# A small helical binder against a DUF2147 protein

The target was a DUF2147 domain-containing protein from Pseudomonadota bacteria. Its site paired a positively charged patch, lying mostly on strands, with a neighbouring hydrophobic loop.

Target sequence: MIRRLSLALASLSLLTVATAGHTATPTAPVAPAAPAPKAAVDLNSPIGLWETIDDETKKPKSIVRLYDQGGVISGKVEKLLNRPAGDENPLCTECSDERKDKPILGMVIMWGMKKSEDGWEDGKIFDPKKGKTYSCQFKLAEGGKKLEVRGYIGVVALGRTQTWNRVQ

The binder began as this 64-residue helical design: QSEEERKAGEAMIKYLEDNPIESEEQLKKLLAWIKKNAPNEHIFRVLMGYYDELKAEYIRKQAQ

Every structure and outcome here was a computed prediction of the interface, and none was checked by experiment.

On the binder's helix 1, E17 formed salt bridges with target K130 and R160, and hydrogen bonds with target Y134 and the backbone of K132. Binder E10 also paired with R160. Binder M12, I13 and L16, together with Y50, E53 and L54 on helix 3, covered the target stretch from I153 to G159.

## The periphery and the contacts with the hydrophobic loop

The first candidate, P39->K, was predicted to be tolerated, ranking about level with the start. Neither side chain at this binder loop position held a contact with the target. The starting design remained the running best.

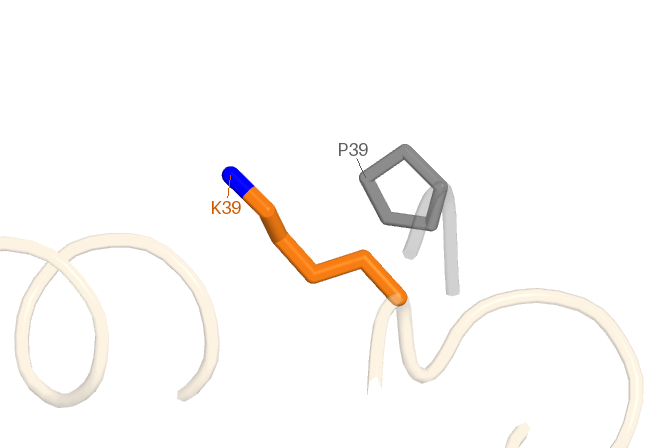
P39->K, with the old side chain gray and the new one orange; target residues, blue in close-ups, were too distant to draw here. These views use one predicted model apiece and draw its polar contacts as dashes; the text counts only contacts that most of the models share.

Combining D18->N, Y50->M and E53->D gave a poorer predicted binder. The tyrosine had rested against target A157 and L158, whereas methionine reached only L158. Position 53 still met target V155 and position 18 stayed free, so the lost ring was a plausible cause, though not an isolated one.

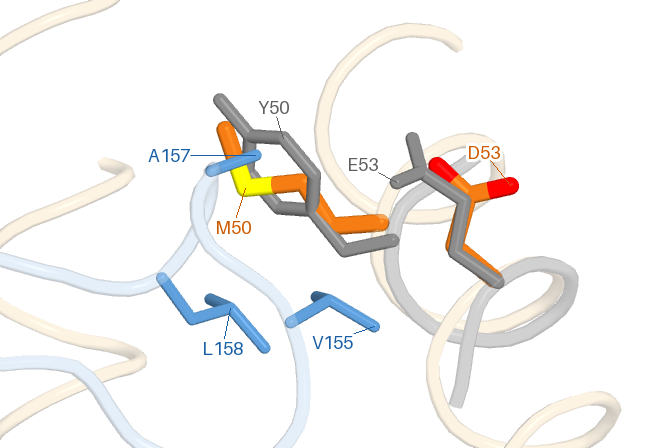
Y50->M and E53->D beside target V155, A157 and L158.

With L16->V, K35->E and E53->L, the design ranked far lower, and no reliable binding position emerged. Shortening L16 may have removed its support against target I153, but the substitutions opposite target V155 and on helix 2 could also have contributed.

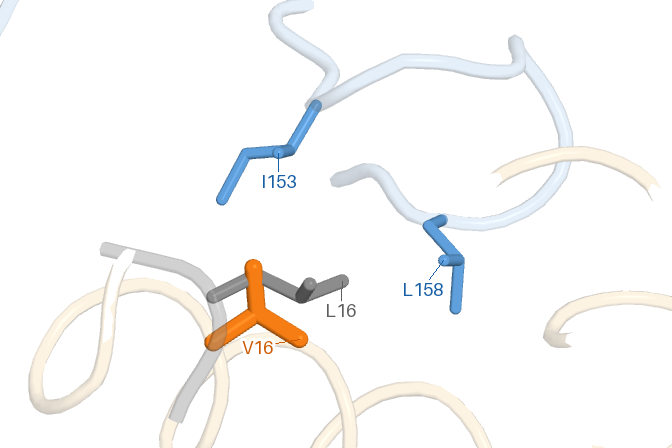
L16->V near target I153 and L158.

I13->N left the ranking about the same and was not adopted. Isoleucine had lain against target L158 and G159, while the polar asparagine only grazed A157 and L158. The binder also sat differently, so this was no evidence that asparagine suited the original arrangement.

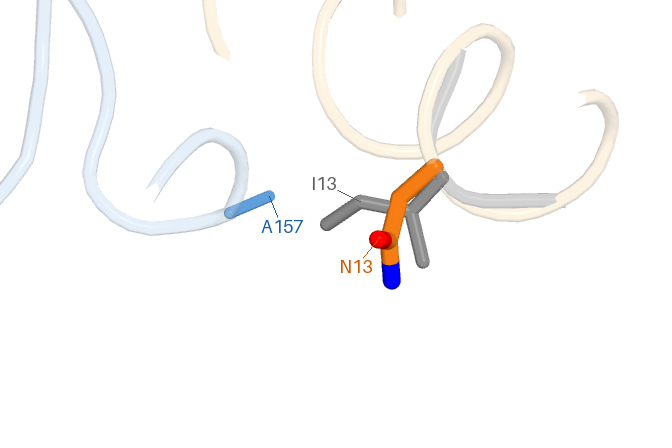
I13->N near target A157, with the old binder laid onto the new pose.

## Helix 1 and the basic patch

E17->L made the modelled interaction far weaker. Leucine could reproduce neither the glutamate's salt bridges to target K130 and R160 nor its side-chain hydrogen bonds, which probably explained why the binder could no longer be placed with confidence.

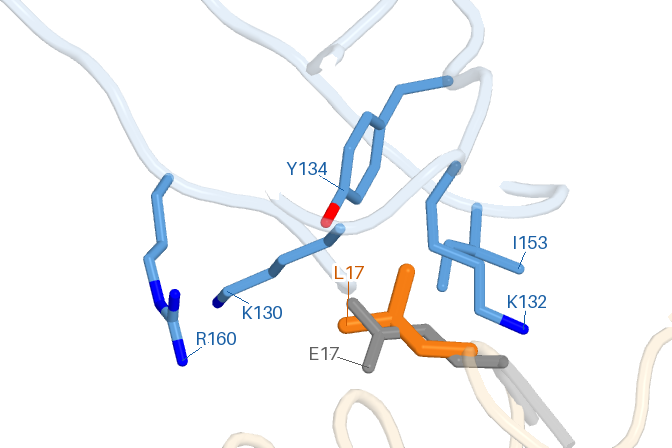
E17->L among target K130, K132, Y134, I153 and R160.

The pair E17->A and E57->M was predicted to be severely damaging, leaving the complex uncertain. Binder E57 had only brushed target G154, so stripping the polar network from position 17 seemed the likelier cause.

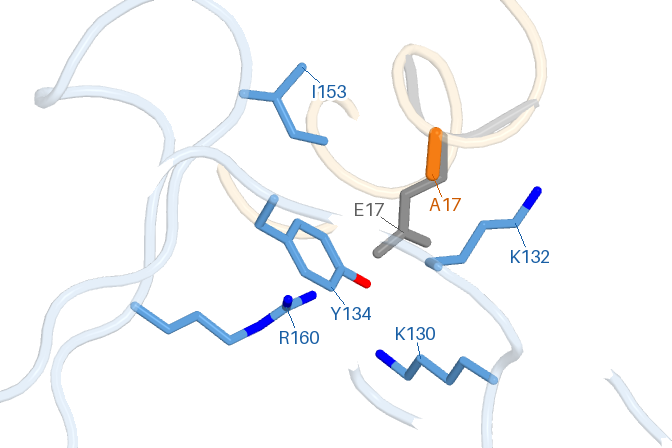
E17->A, laid onto the earlier pose, near target K130, Y134 and R160.

A candidate carrying M12->F and D52->L was expected to be a much weaker binder. M12 had leaned on target L158, whereas D52 had no lasting partner. A rigid ring may have fitted poorly where flexible methionine had sat, but there was no dependable structure to confirm it.

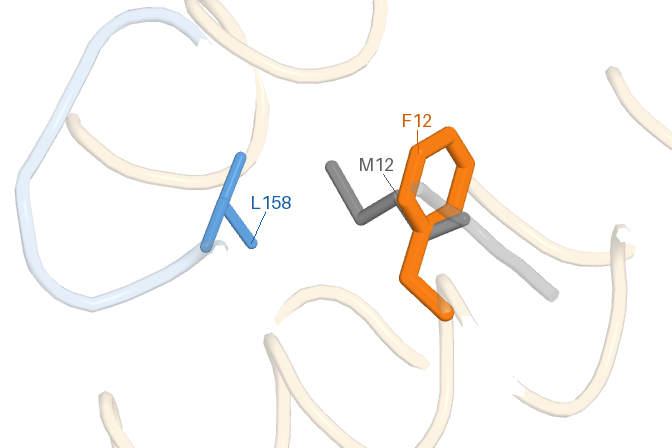
M12->F beside target L158.

K14->E ranked higher and became the running best. This helix 1 position made no stable target contact before or after, so contacts did not explain the gain. Replacing a positive charge with a negative one may have suited the target's basic patch at longer range.

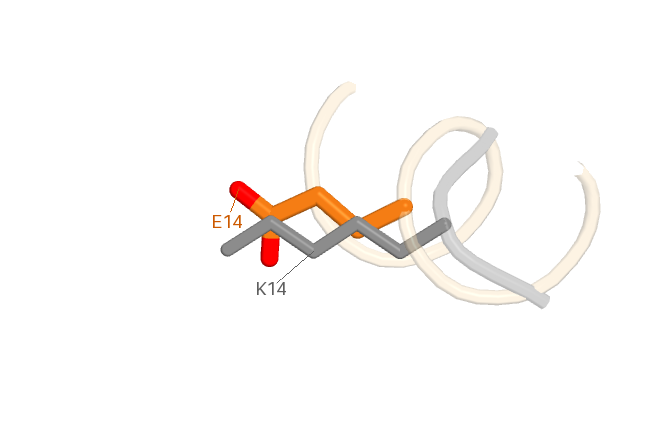
K14->E, with no target residue close enough to draw.

Adding E10->Y and M12->W weakened the modelled interaction. Tyrosine still touched target R160 but gave up the salt bridge. Tryptophan lay against target V155 and L158 and hydrogen-bonded to the I153 backbone. The binder shifted, gaining some packing elsewhere, while E17 lost its bond to target K132 and Y50 left target A157. The new contacts apparently did not repay those losses.

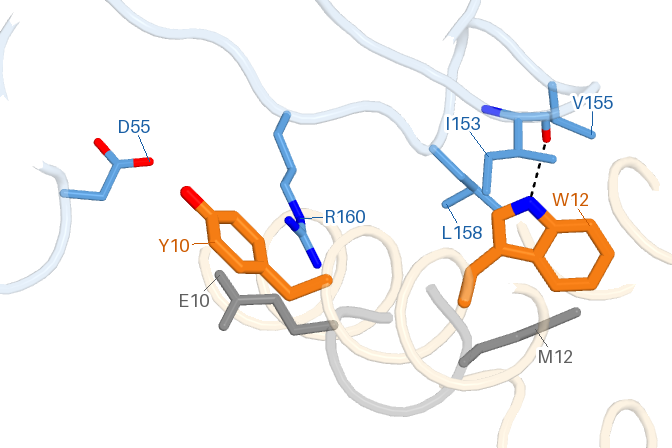
E10->Y and M12->W with target I153, V155, L158 and R160.

## Helix 3 and the hydrophobic loop

Together, L16->A and Y50->H produced a far poorer predicted binder, with no trustworthy placement. Both reduced the hydrophobic surface offered to the target loop, at I153 and at A157 and L158 respectively, and their effects could not be separated.

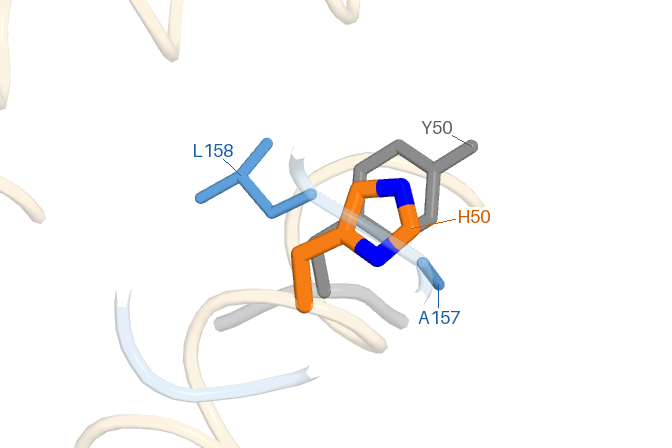
Y50->H beside target A157 and L158.

The combination E53->F, L54->V and E57->S ranked lower. Phenylalanine kept the contact with target V155. However, L54 had covered target G154, V155 and L158, while the shorter valine merely skimmed I153 and L158, and serine lost the light touch of E57. Thinner coverage of the loop was a reasonable explanation.

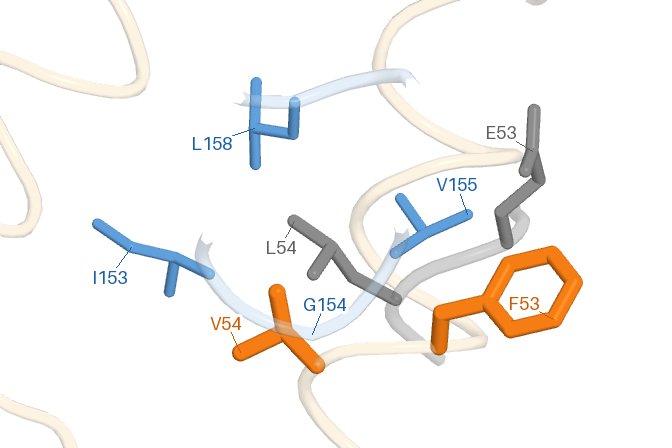
E53->F and L54->V with target I153, G154, V155 and L158.

The set E5->D, Q26->D and E53->M was predicted to be advantageous, and all three joined K14->E in the running best. Positions 5 and 26 stayed off the interface. Methionine met target V155 as glutamate had, perhaps as a better match for that nonpolar side chain. Elsewhere, binder E17 gained packing against target I153, and binder D18 formed a salt bridge with target K132. No single substitution could claim the credit.

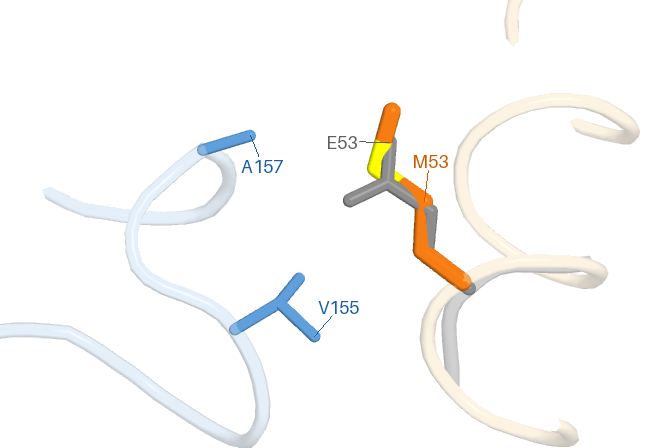
E53->M near target V155 and A157.

## Across the basic patch and the loop's edge

With E17->K and L54->Q, the modelled interaction became much weaker, and no convincing complex formed. Lysine put a positive charge where glutamate had paired with target K130 and R160, while glutamine made a hydrophobic loop contact polar. Either could have hurt.

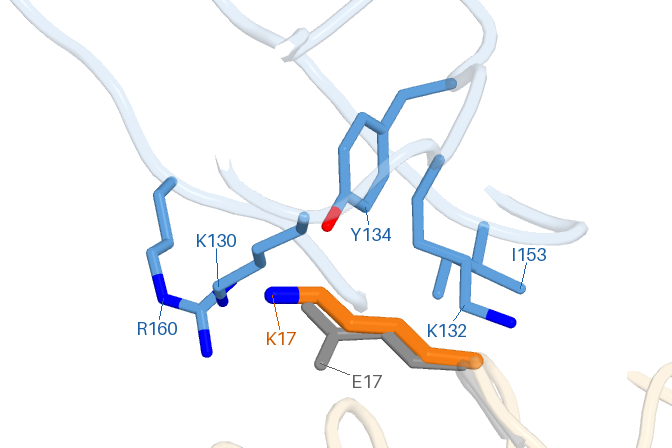
E17->K, laid onto the earlier pose, near target K130, K132 and R160.

A11->R with P20->A ranked about level with the running best, which stayed unchanged. Neither the helix 1 position nor the loop position engaged the target before or after, consistent with the neutral result.

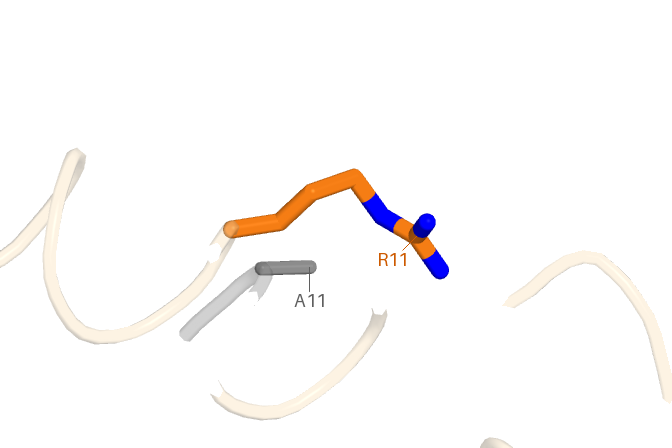
A11->R, with no target residue near enough to show.

The candidate with I13->W, E17->Q and L54->S was expected to be a far weaker binder. It added bulk opposite target L158 and G159, removed the charge facing the basic patch and shrank a loop contact. Its position on the target was unresolved, as was each substitution's share of the damage.

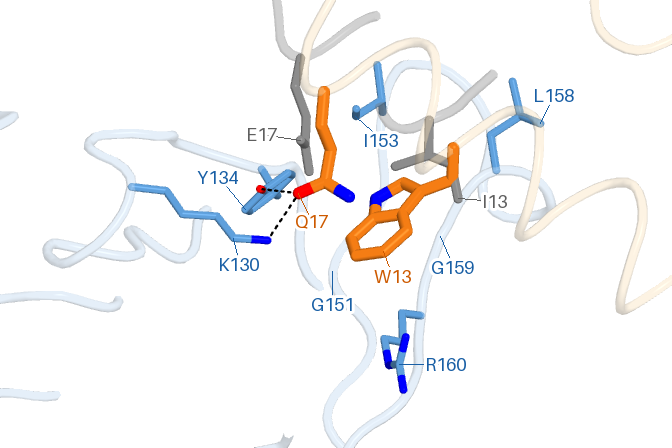
E17->Q and I13->W with target K130, Y134, L158, G159 and R160.

G9->Y, M12->V and Y50->D yielded a poorer predicted binder. The new helix 1 tyrosine hydrogen-bonded to target R150 and the backbones of A157 and G159, and rested on L158. Yet valine scarcely reached L158, and aspartate lost the contact Y50 had made with A157. Reduced hydrophobic packing may have outweighed the added bonds.

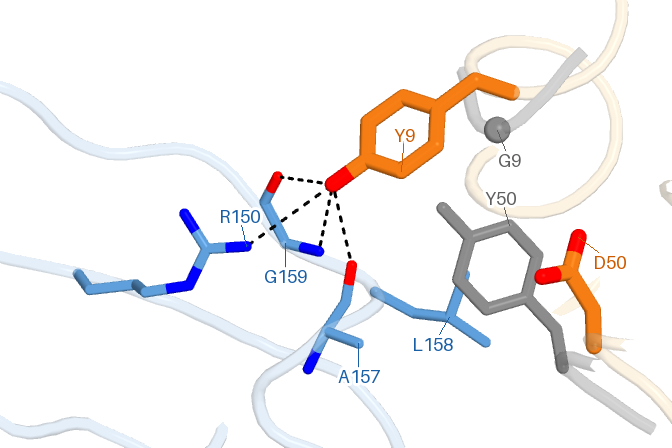
G9->Y and Y50->D with target R150, A157, L158 and G159.

On its own, E17->W was predicted to be damaging. The large ring lay against target K132, Y134 and I153, but the glutamate's salt bridges and hydrogen bonds were gone. That packing may have softened the fall relative to the other position 17 candidates, without replacing the charge.

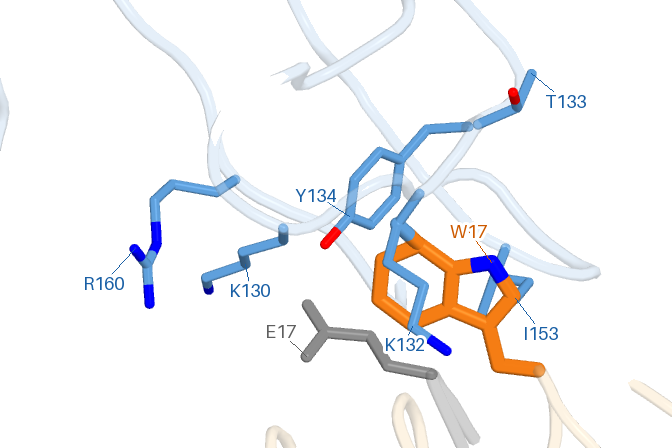
E17->W among target K130, K132, Y134, I153 and R160.

G9->K with P39->K strengthened the modelled interaction and became the running best. Glycine had hardly met target L158, whereas lysine settled against it and hydrogen-bonded to the A157 backbone, despite the like charge of target R150 nearby. Position 39 again had no steady contact, and its substitution had been neutral in the starting design, which pointed to K9 as the likely contributor.

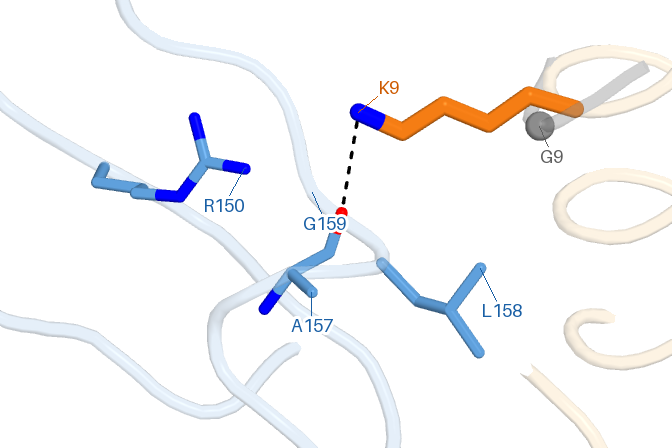
G9->K with target R150, A157, L158 and G159.

## The whole interface

That candidate was the best overall. It carried E5->D, G9->K, K14->E, Q26->D, P39->K and E53->M, ranked far higher than the start, and had a confidently predicted interface.

Final sequence: QSEEDRKAKEAMIEYLEDNPIESEEDLKKLLAWIKKNAKNEHIFRVLMGYYDMLKAEYIRKQAQ

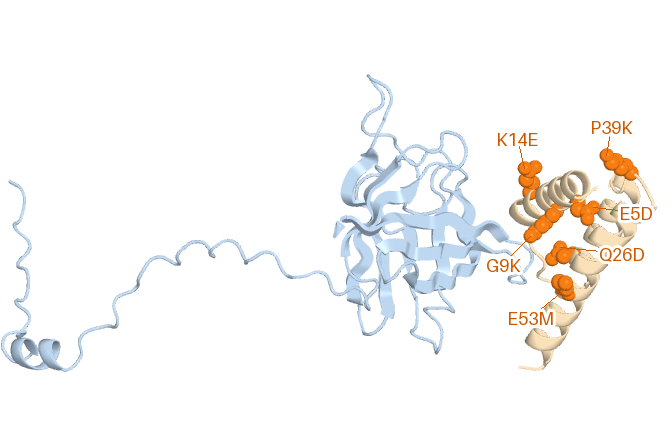
The final complex, with the target pale blue, the binder pale orange and side chains that differ from the start as orange spheres.

Against the target's basic patch, the predictions favored an acidic helix 1. Binder E17 was central, linking target K130, K132, Y134 and R160, with E10 and D18 adding salt bridges. Every candidate that replaced E17 ranked lower. Glutamate was also preferred to lysine at position 14, even without direct contact.

Against the target loop, the predictions favored substantial, largely nonpolar side chains: binder L16 on I153, Y50 on A157 and L158, M53 on V155, and L54 across G154, V155 and L158. Binder I13 covered L158 and G159, although asparagine was tolerated in another pose. At position 9, a long side chain able to pack and reach the target backbone appeared useful.

The changes to avoid were removing or reversing the charge at binder position 17 and, less certainly because they came in combinations, replacing E10 or M12 and making positions 16, 50 or 54 smaller or more polar. Extra contacts in one place did not ensure a better predicted binder when established ones were lost.